# Tuning a minibinder against ThiS, substitution by substitution

The target is the thiamine biosynthesis protein ThiS from Francisella: MRILFNEKELSFDNSLTITDLLKSQNFEYPCFAVMLNNSFIAKRSYSEVFLKNNDVVVTVQPMQGG

The starting binder is a 79-residue minibinder: DSPHQRKVLKFIIAFMRTFLKDNAKKLPPGLVRELARETDAVDKGGSDEALKKLAGKFEAIADKDLRAEFGMLMNIYFQ

Folding the sequences together gives this model.
């Protein structure tokens, strides 16, 4: 399975959820939002939404002010 | 006008469109049409005032978890 995560191509042998993806990339839990294929995914759904081949995942988080 | 602000706005638009798609049958039809129209206006270059008006209407009907996530996006956008 191959996906695009914030413009970076990632490959996985297994099925995974959005929660699994974020954990594998060491994303800190509280301060971001996720779109999957241009659809917003609520945080309560991260562990229930499975990624598919060619999925596009984009995140946004606060800018660090210093 | 920053690239980051524009990215956050895309998230807000996607949030609203997903919400409306998932909840249209559970809401008054007039409210659904109003929210959809206002979302489209913001997407097409609407003002910060238009965005704040949309946010106020959404927050009046959203559950606690969705209000928190939407509020986070609004805070990021206006920072």

The site on ThiS spans two strands, which carry Ala33 to Met35 and Val58 to Val60. Around them lie the target's loop residues Cys31, Phe32, Asn38 to Ala42 and Gln61 to Met63, and a helix bearing Lys43 and Arg44. The binder faces this surface with helices 1 and 4.

The structures and the effects of every substitution are computed predictions, not measurements. Each design is built from, and compared with, the best one so far, called the template.

## 1. A14V/D63S

The A14V/D63S variant is predicted to bind less strongly than the starting binder, which remains the template. Binder Ala14 rests against target Met35, and the bulkier valine also reaches target Asn38, Ser39 and Phe40. Replacing binder Asp63 with uncharged serine removes a salt bridge to target Arg44. Either substitution could be responsible, but extra contacts evidently do not guarantee a better design.

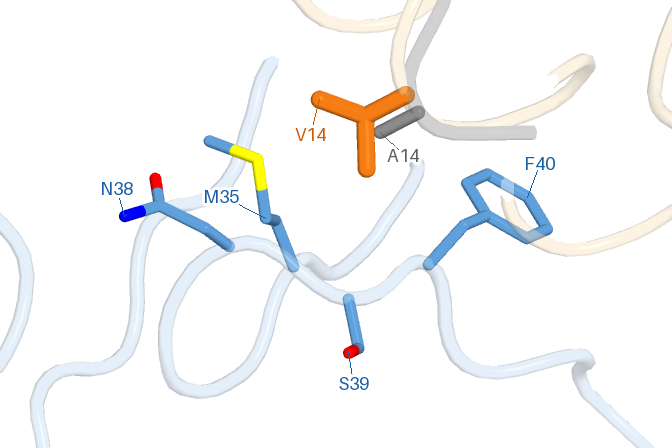
A14V beside target Met35, Asn38, Ser39 and Phe40, with the old side chain gray, the new one orange and target residues blue. In every panel, a dashed line is a polar contact in that particular model; the discussion ignores those that don't recur across predictions.

## 2. I76M

In the I76M variant, the binder's predicted hold on the target is stronger. Both side chains reach from helix 4 to target Gln61 and Pro62, so the contacts alone do not explain the gain. Flexible, unbranched methionine may settle against this loop more comfortably than isoleucine. I76M joins the template.

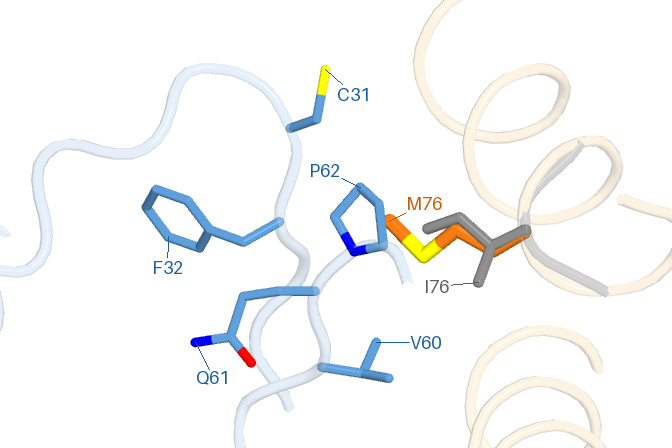
I76M with target Cys31, Phe32, Val60, Gln61 and Pro62.

## 3. D65N

Think of D65N as neutral for predicted binding. Binder Asp65, in helix 4, only grazes target Arg44, and asparagine makes no lasting contact. Binder Asp63 and Leu66 also let go of Arg44, and binder Glu69 stops packing against target Lys43, which suggests that these contacts are dispensable here. The template keeps Asp65.

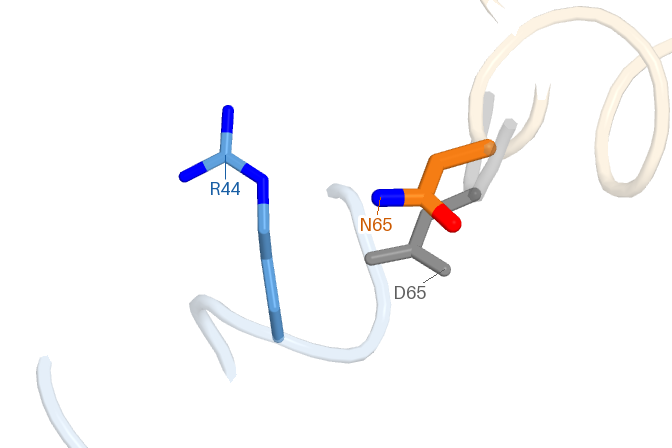
D65N with target Arg44.

## 4. D65S/E69P

With D65S/E69P, the binder is expected to bind about as strongly as the template. Binder Glu69, in helix 4, lies against target Phe40, Ala42 and Lys43 and hydrogen-bonds to the Lys43 backbone, whereas proline merely brushes Phe40. Binder positions 63, 65 and 66 all lose touch with target Arg44. The contacts do not explain why such losses are tolerated. Neither substitution is kept.

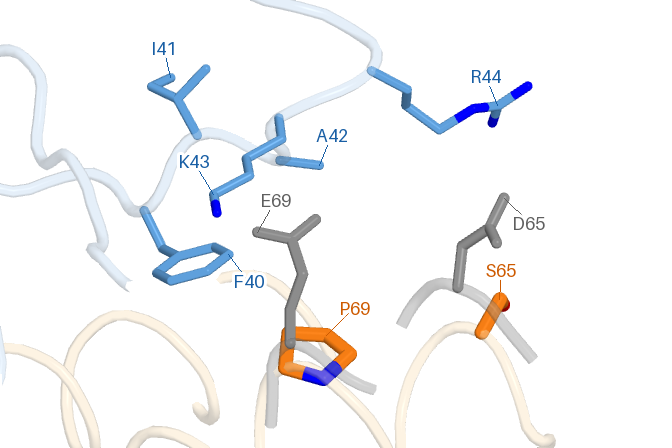
E69P and D65S with target Phe40 through Arg44.

## 5. F70L/M72S

The F70L/M72S variant is predicted to bind more strongly. Both substitutions sit in helix 4, where position 70 has no steady target partner before or after. Binder Met72 leans on target Cys31 and Phe32, while the small serine just reaches Cys31, and binder Leu73 comes away from target Phe40. Less bulk may let the helix seat better, though neither substitution can be credited alone. Both join I76M in the template.

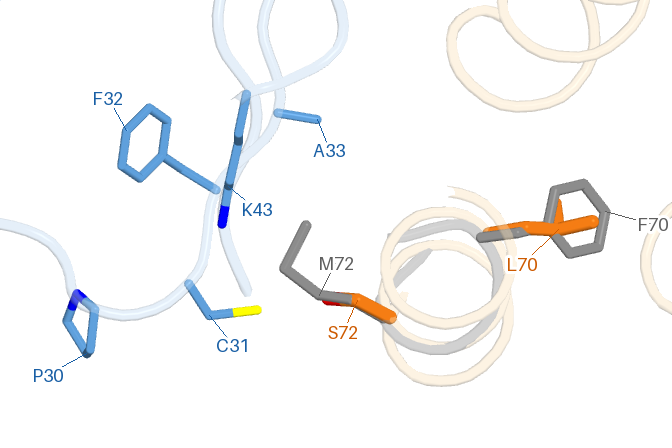
M72S and F70L with target Pro30, Cys31, Phe32, Ala33 and Lys43.

## 6. D1Q/E69D

In the D1Q/E69D variant, the modelled hold on the target is essentially unchanged. Binder residue 1 stays out of the interface. The shorter Asp69 gives up target Ala42 but keeps the negative charge, the packing against target Phe40 and Lys43, and the backbone hydrogen bond. Binder Asp65 gains a salt bridge to target Arg44, and binder Leu73 returns to Phe40, with no net benefit. The template stands.

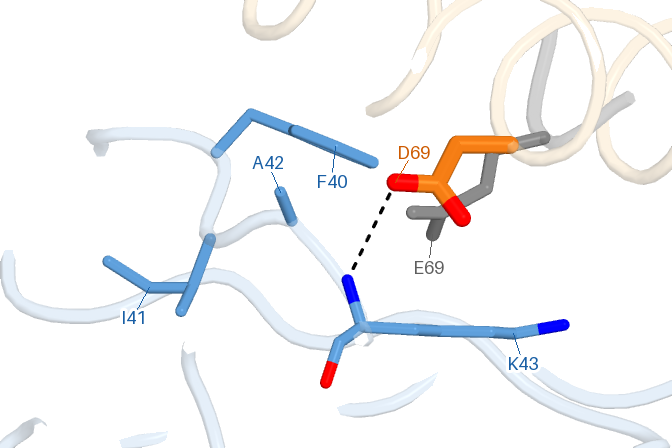
E69D with target Phe40, Ile41, Ala42 and Lys43.

## 7. F11V/E69D

Think of F11V/E69D as a large downgrade to predicted binding. Binder Phe11, in helix 1, spreads across both target strands, touching Ala33, Val34, Met35, Val58, Thr59 and Val60. Valine reaches only Met35 and Val60. Binder Asp69 now retains just target Phe40. Since E69D is tolerated in design 6, losing the aromatic ring is the likelier cause. The pair is discarded.

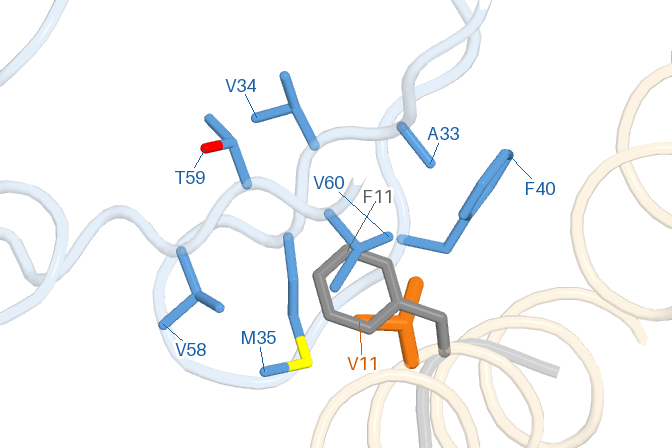
F11V with target Ala33 to Met35, Phe40 and Val58 to Val60.

## 8. F15Y/E69Q

Next comes F15Y/E69Q, which is predicted to bind far more weakly than the template and is dropped. Binder Phe15, in helix 1, meets target Phe40. Tyrosine also touches target Val60, but the whole binder now sits differently. Binder Gln69 contacts target Met35 and Phe40 and lacks the hydrogen bond to target Lys43. A hydroxyl may be unwelcome on this nonpolar patch, although the two substitutions cannot be separated.

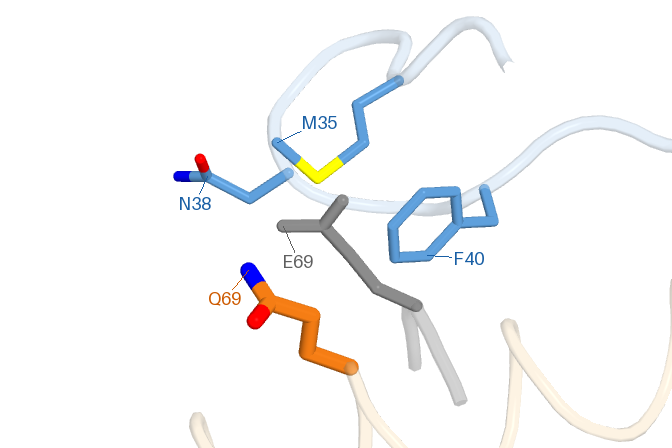
E69Q with target Met35, Asn38 and Phe40, the old binder laid onto the new pose.

## 9. L66E

The L66E variant is expected to bind about as strongly as the template. Binder Leu66, in helix 4, rests on target Arg44, and glutamate trades that packing for a salt bridge. Binder Asp65 pairs with the same arginine. The charges are complementary, but competition from water may leave little net gain. Leu66 stays.

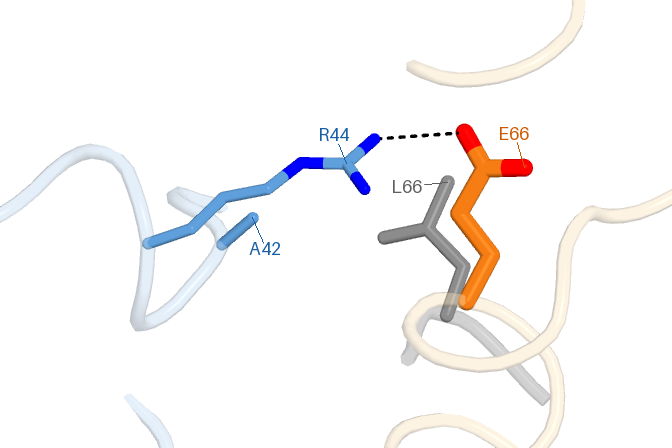
L66E with target Ala42 and Arg44.

## 10. S72R/Q79W

In the S72R/Q79W variant, the computed hold on the target is far weaker. In the template, binder Ser72 skims target Cys31, and the binder's last residue, Gln79, lightly touches target Pro62 and Met63. The variant cannot be placed reliably, so its contacts are unknown. Either large side chain might crowd the edge of the site. Neither is kept.

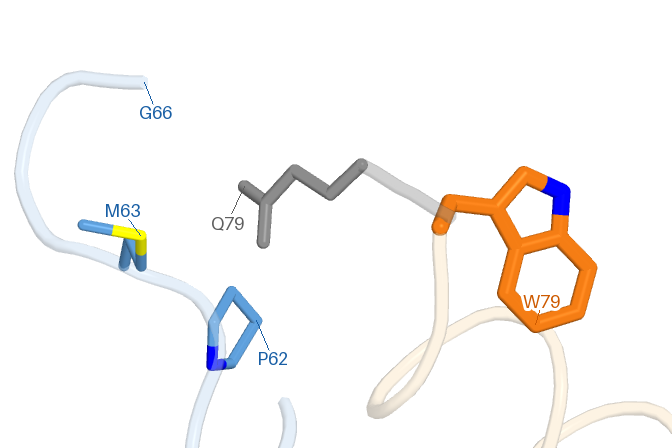
Q79W with target Pro62, Met63 and Gly66, the variant laid onto the earlier design's pose.

## 11. H4L

Think of H4L as a severe downgrade to expected binding. Binder His4, early in helix 1, hydrogen-bonds to the backbone of target Gln61 and lies against target Met63. Leucine's side chain cannot form that bond, and the binder's position becomes uncertain. Histidine plausibly anchors this end of the helix, and the template retains it.

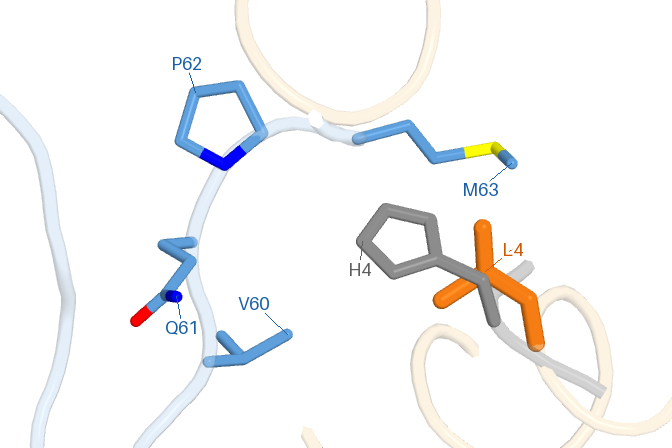
H4L with target Val60 through Met63, the variant laid onto the earlier design's pose.

## 12. E69S

With E69S, the binder is predicted to bind more weakly than the template, so Glu69 stays. Serine scarcely reaches target Phe40 and loses target Ala42 and Lys43, including the backbone hydrogen bond. That may contribute, yet proline gives up the same contacts without penalty in design 4. The different template, the accompanying D65S or proline's rigidity might account for the contrast.

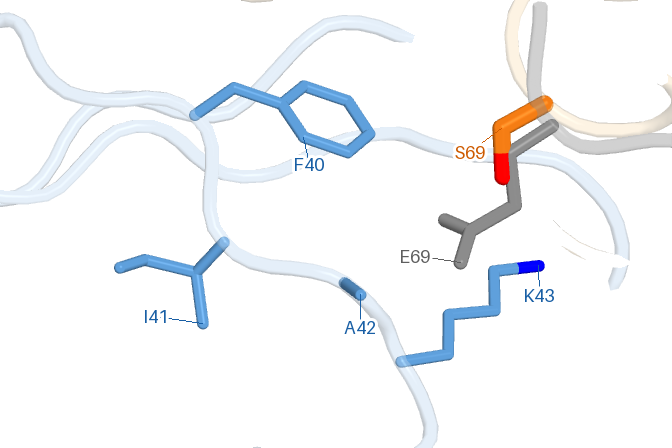
E69S with target Phe40, Ile41, Ala42 and Lys43.

## 13. F11L

The F11L variant is predicted to bind far less strongly. Leucine keeps target Ala33, Met35 and Val60 but misses Val34, Val58 and Thr59, and a new salt bridge from binder Asp65 to target Arg44 does not compensate. This single substitution supports the reading of design 7: the strands appear to need a broad, flat ring as well as hydrophobicity. Phe11 stays.

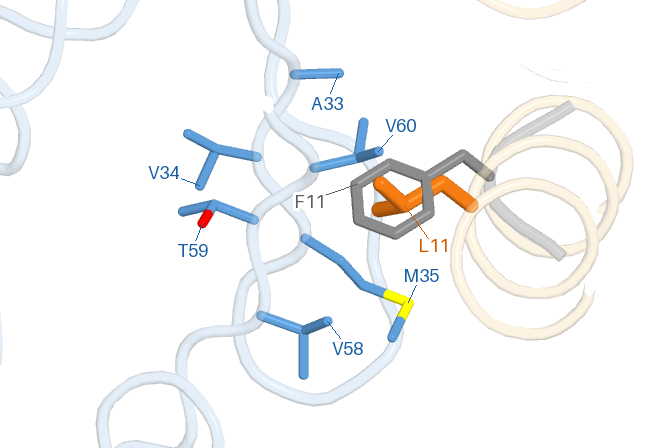
F11L with target Ala33 to Met35 and Val58 to Val60.

## 14. A14L/D63N

In the A14L/D63N variant, the predicted hold on the target is weaker, and the template is unchanged. Binder Leu14 keeps target Met35 but exchanges target Phe40 for Asn38. Binder Asn63 loses the salt bridge to target Arg44, and binder Leu66 leaves that arginine too. Designs 3 and 4 shed those Arg44 contacts harmlessly, so bulk at position 14 is the stronger suspect here and in design 1, though it is never tested alone.

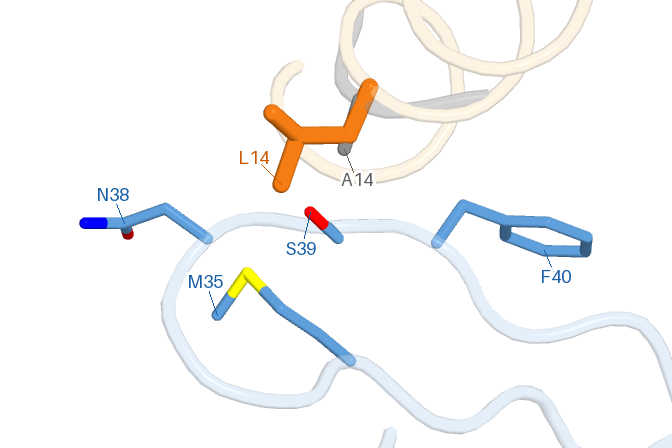
A14L with target Met35, Asn38, Ser39 and Phe40.

## 15. G71T

Think of G71T as a major downgrade to modelled binding. Binder Gly71, in helix 4, has no steady contact with the target, and the variant yields no dependable arrangement, so contacts offer no explanation. A branched side chain may disturb how the binder's own helices fit together. Glycine stays.

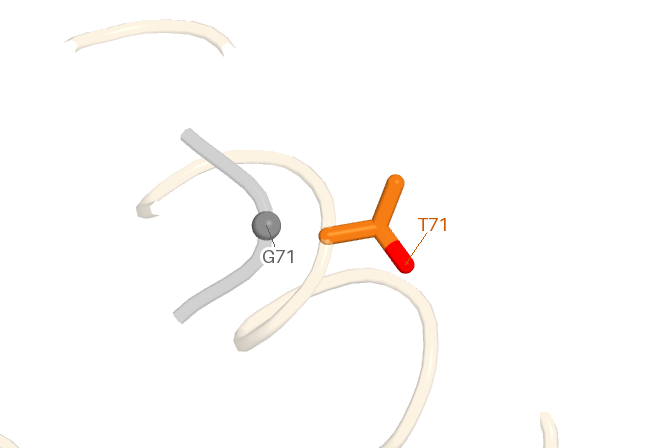
G71T, with no target residue close enough to be drawn.

## 16. H4F/F11L

Next is H4F/F11L, which is expected to bind far more weakly than the template and is set aside. Binder Phe4 only grazes target Gln61, losing histidine's hydrogen bond and its packing against target Met63. Binder Leu11 reaches just target Met35 and Val60. F11L is already very costly alone, so the share due to H4F is unclear.

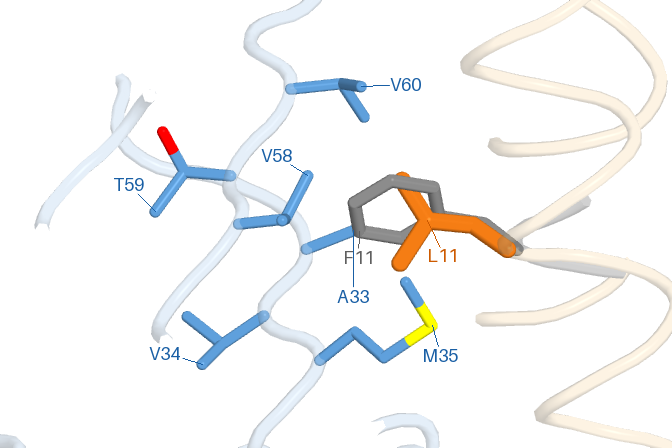
F11L with target Ala33, Val34, Met35, Val58, Thr59 and Val60.

## 17. T18V/Q79L

The T18V/Q79L variant is predicted to bind much less strongly and is not kept. Binder Thr18, in helix 1, hydrogen-bonds to the backbone of target Phe40, and valine has a similar shape but no hydroxyl. Binder Gln79 makes only glancing contact with target Pro62 and Met63. The missing hydroxyl is a plausible cause, but the substitutions come together and the variant's placement is unreliable.

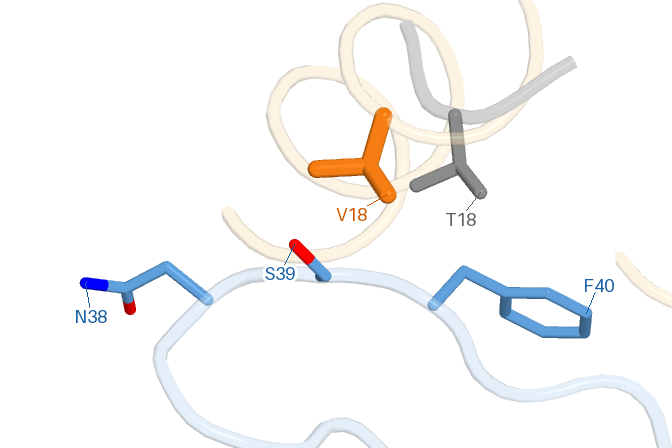
T18V with target Asn38, Ser39 and Phe40, the variant laid onto the earlier design's pose.

## What ThiS wants from a binder

The best binder overall is design 5, which carries F70L/M72S/I76M: DSPHQRKVLKFIIAFMRTFLKDNAKKLPPGLVRELARETDAVDKGGSDEALKKLAGKFEAIADKDLRAELGSLMNMYFQ

It is predicted to bind more strongly than the starting binder, with a confidently modelled interface in which binder Met76 touches target Cys31 and Phe32 as well as Gln61 and Pro62.

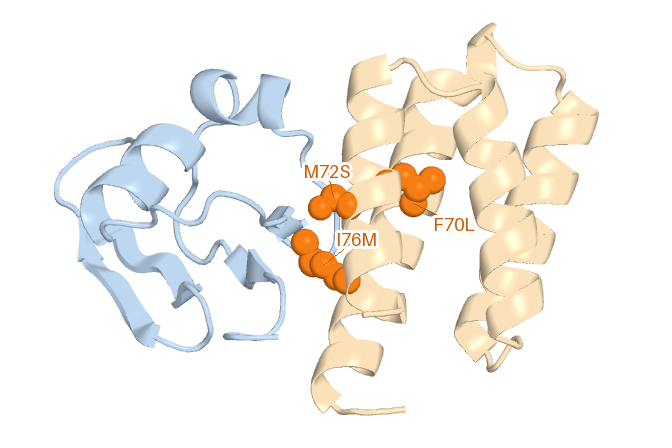
The whole final complex, with the target pale blue, the binder pale orange and the side chains that differ from the start as orange spheres.

The predictions favor an interface carried by binder helix 1. The clearest preferences are for the aromatic Phe11 across the target's two strands and for His4, which hydrogen-bonds to the target's Gln61 backbone. Paired substitutions suggest, less firmly, keeping the binder's small Ala14 by target Met35, its nonpolar Phe15 against target Phe40, and its Thr18 hydroxyl at the Phe40 backbone.

On binder helix 4, they favor flexible methionine at 76, leucine at 70 together with serine at 72, and glycine at 71. An acidic residue at 69 is the safest choice for reaching target Lys43, although proline is tolerated in one setting.

They argue against smaller aliphatic residues at binder position 11, against removing helix 1's hydrogen bonds to the target backbone, and against adding bulk at 72 and 79 together. Extra salt bridges to target Arg44 bring no predicted gain.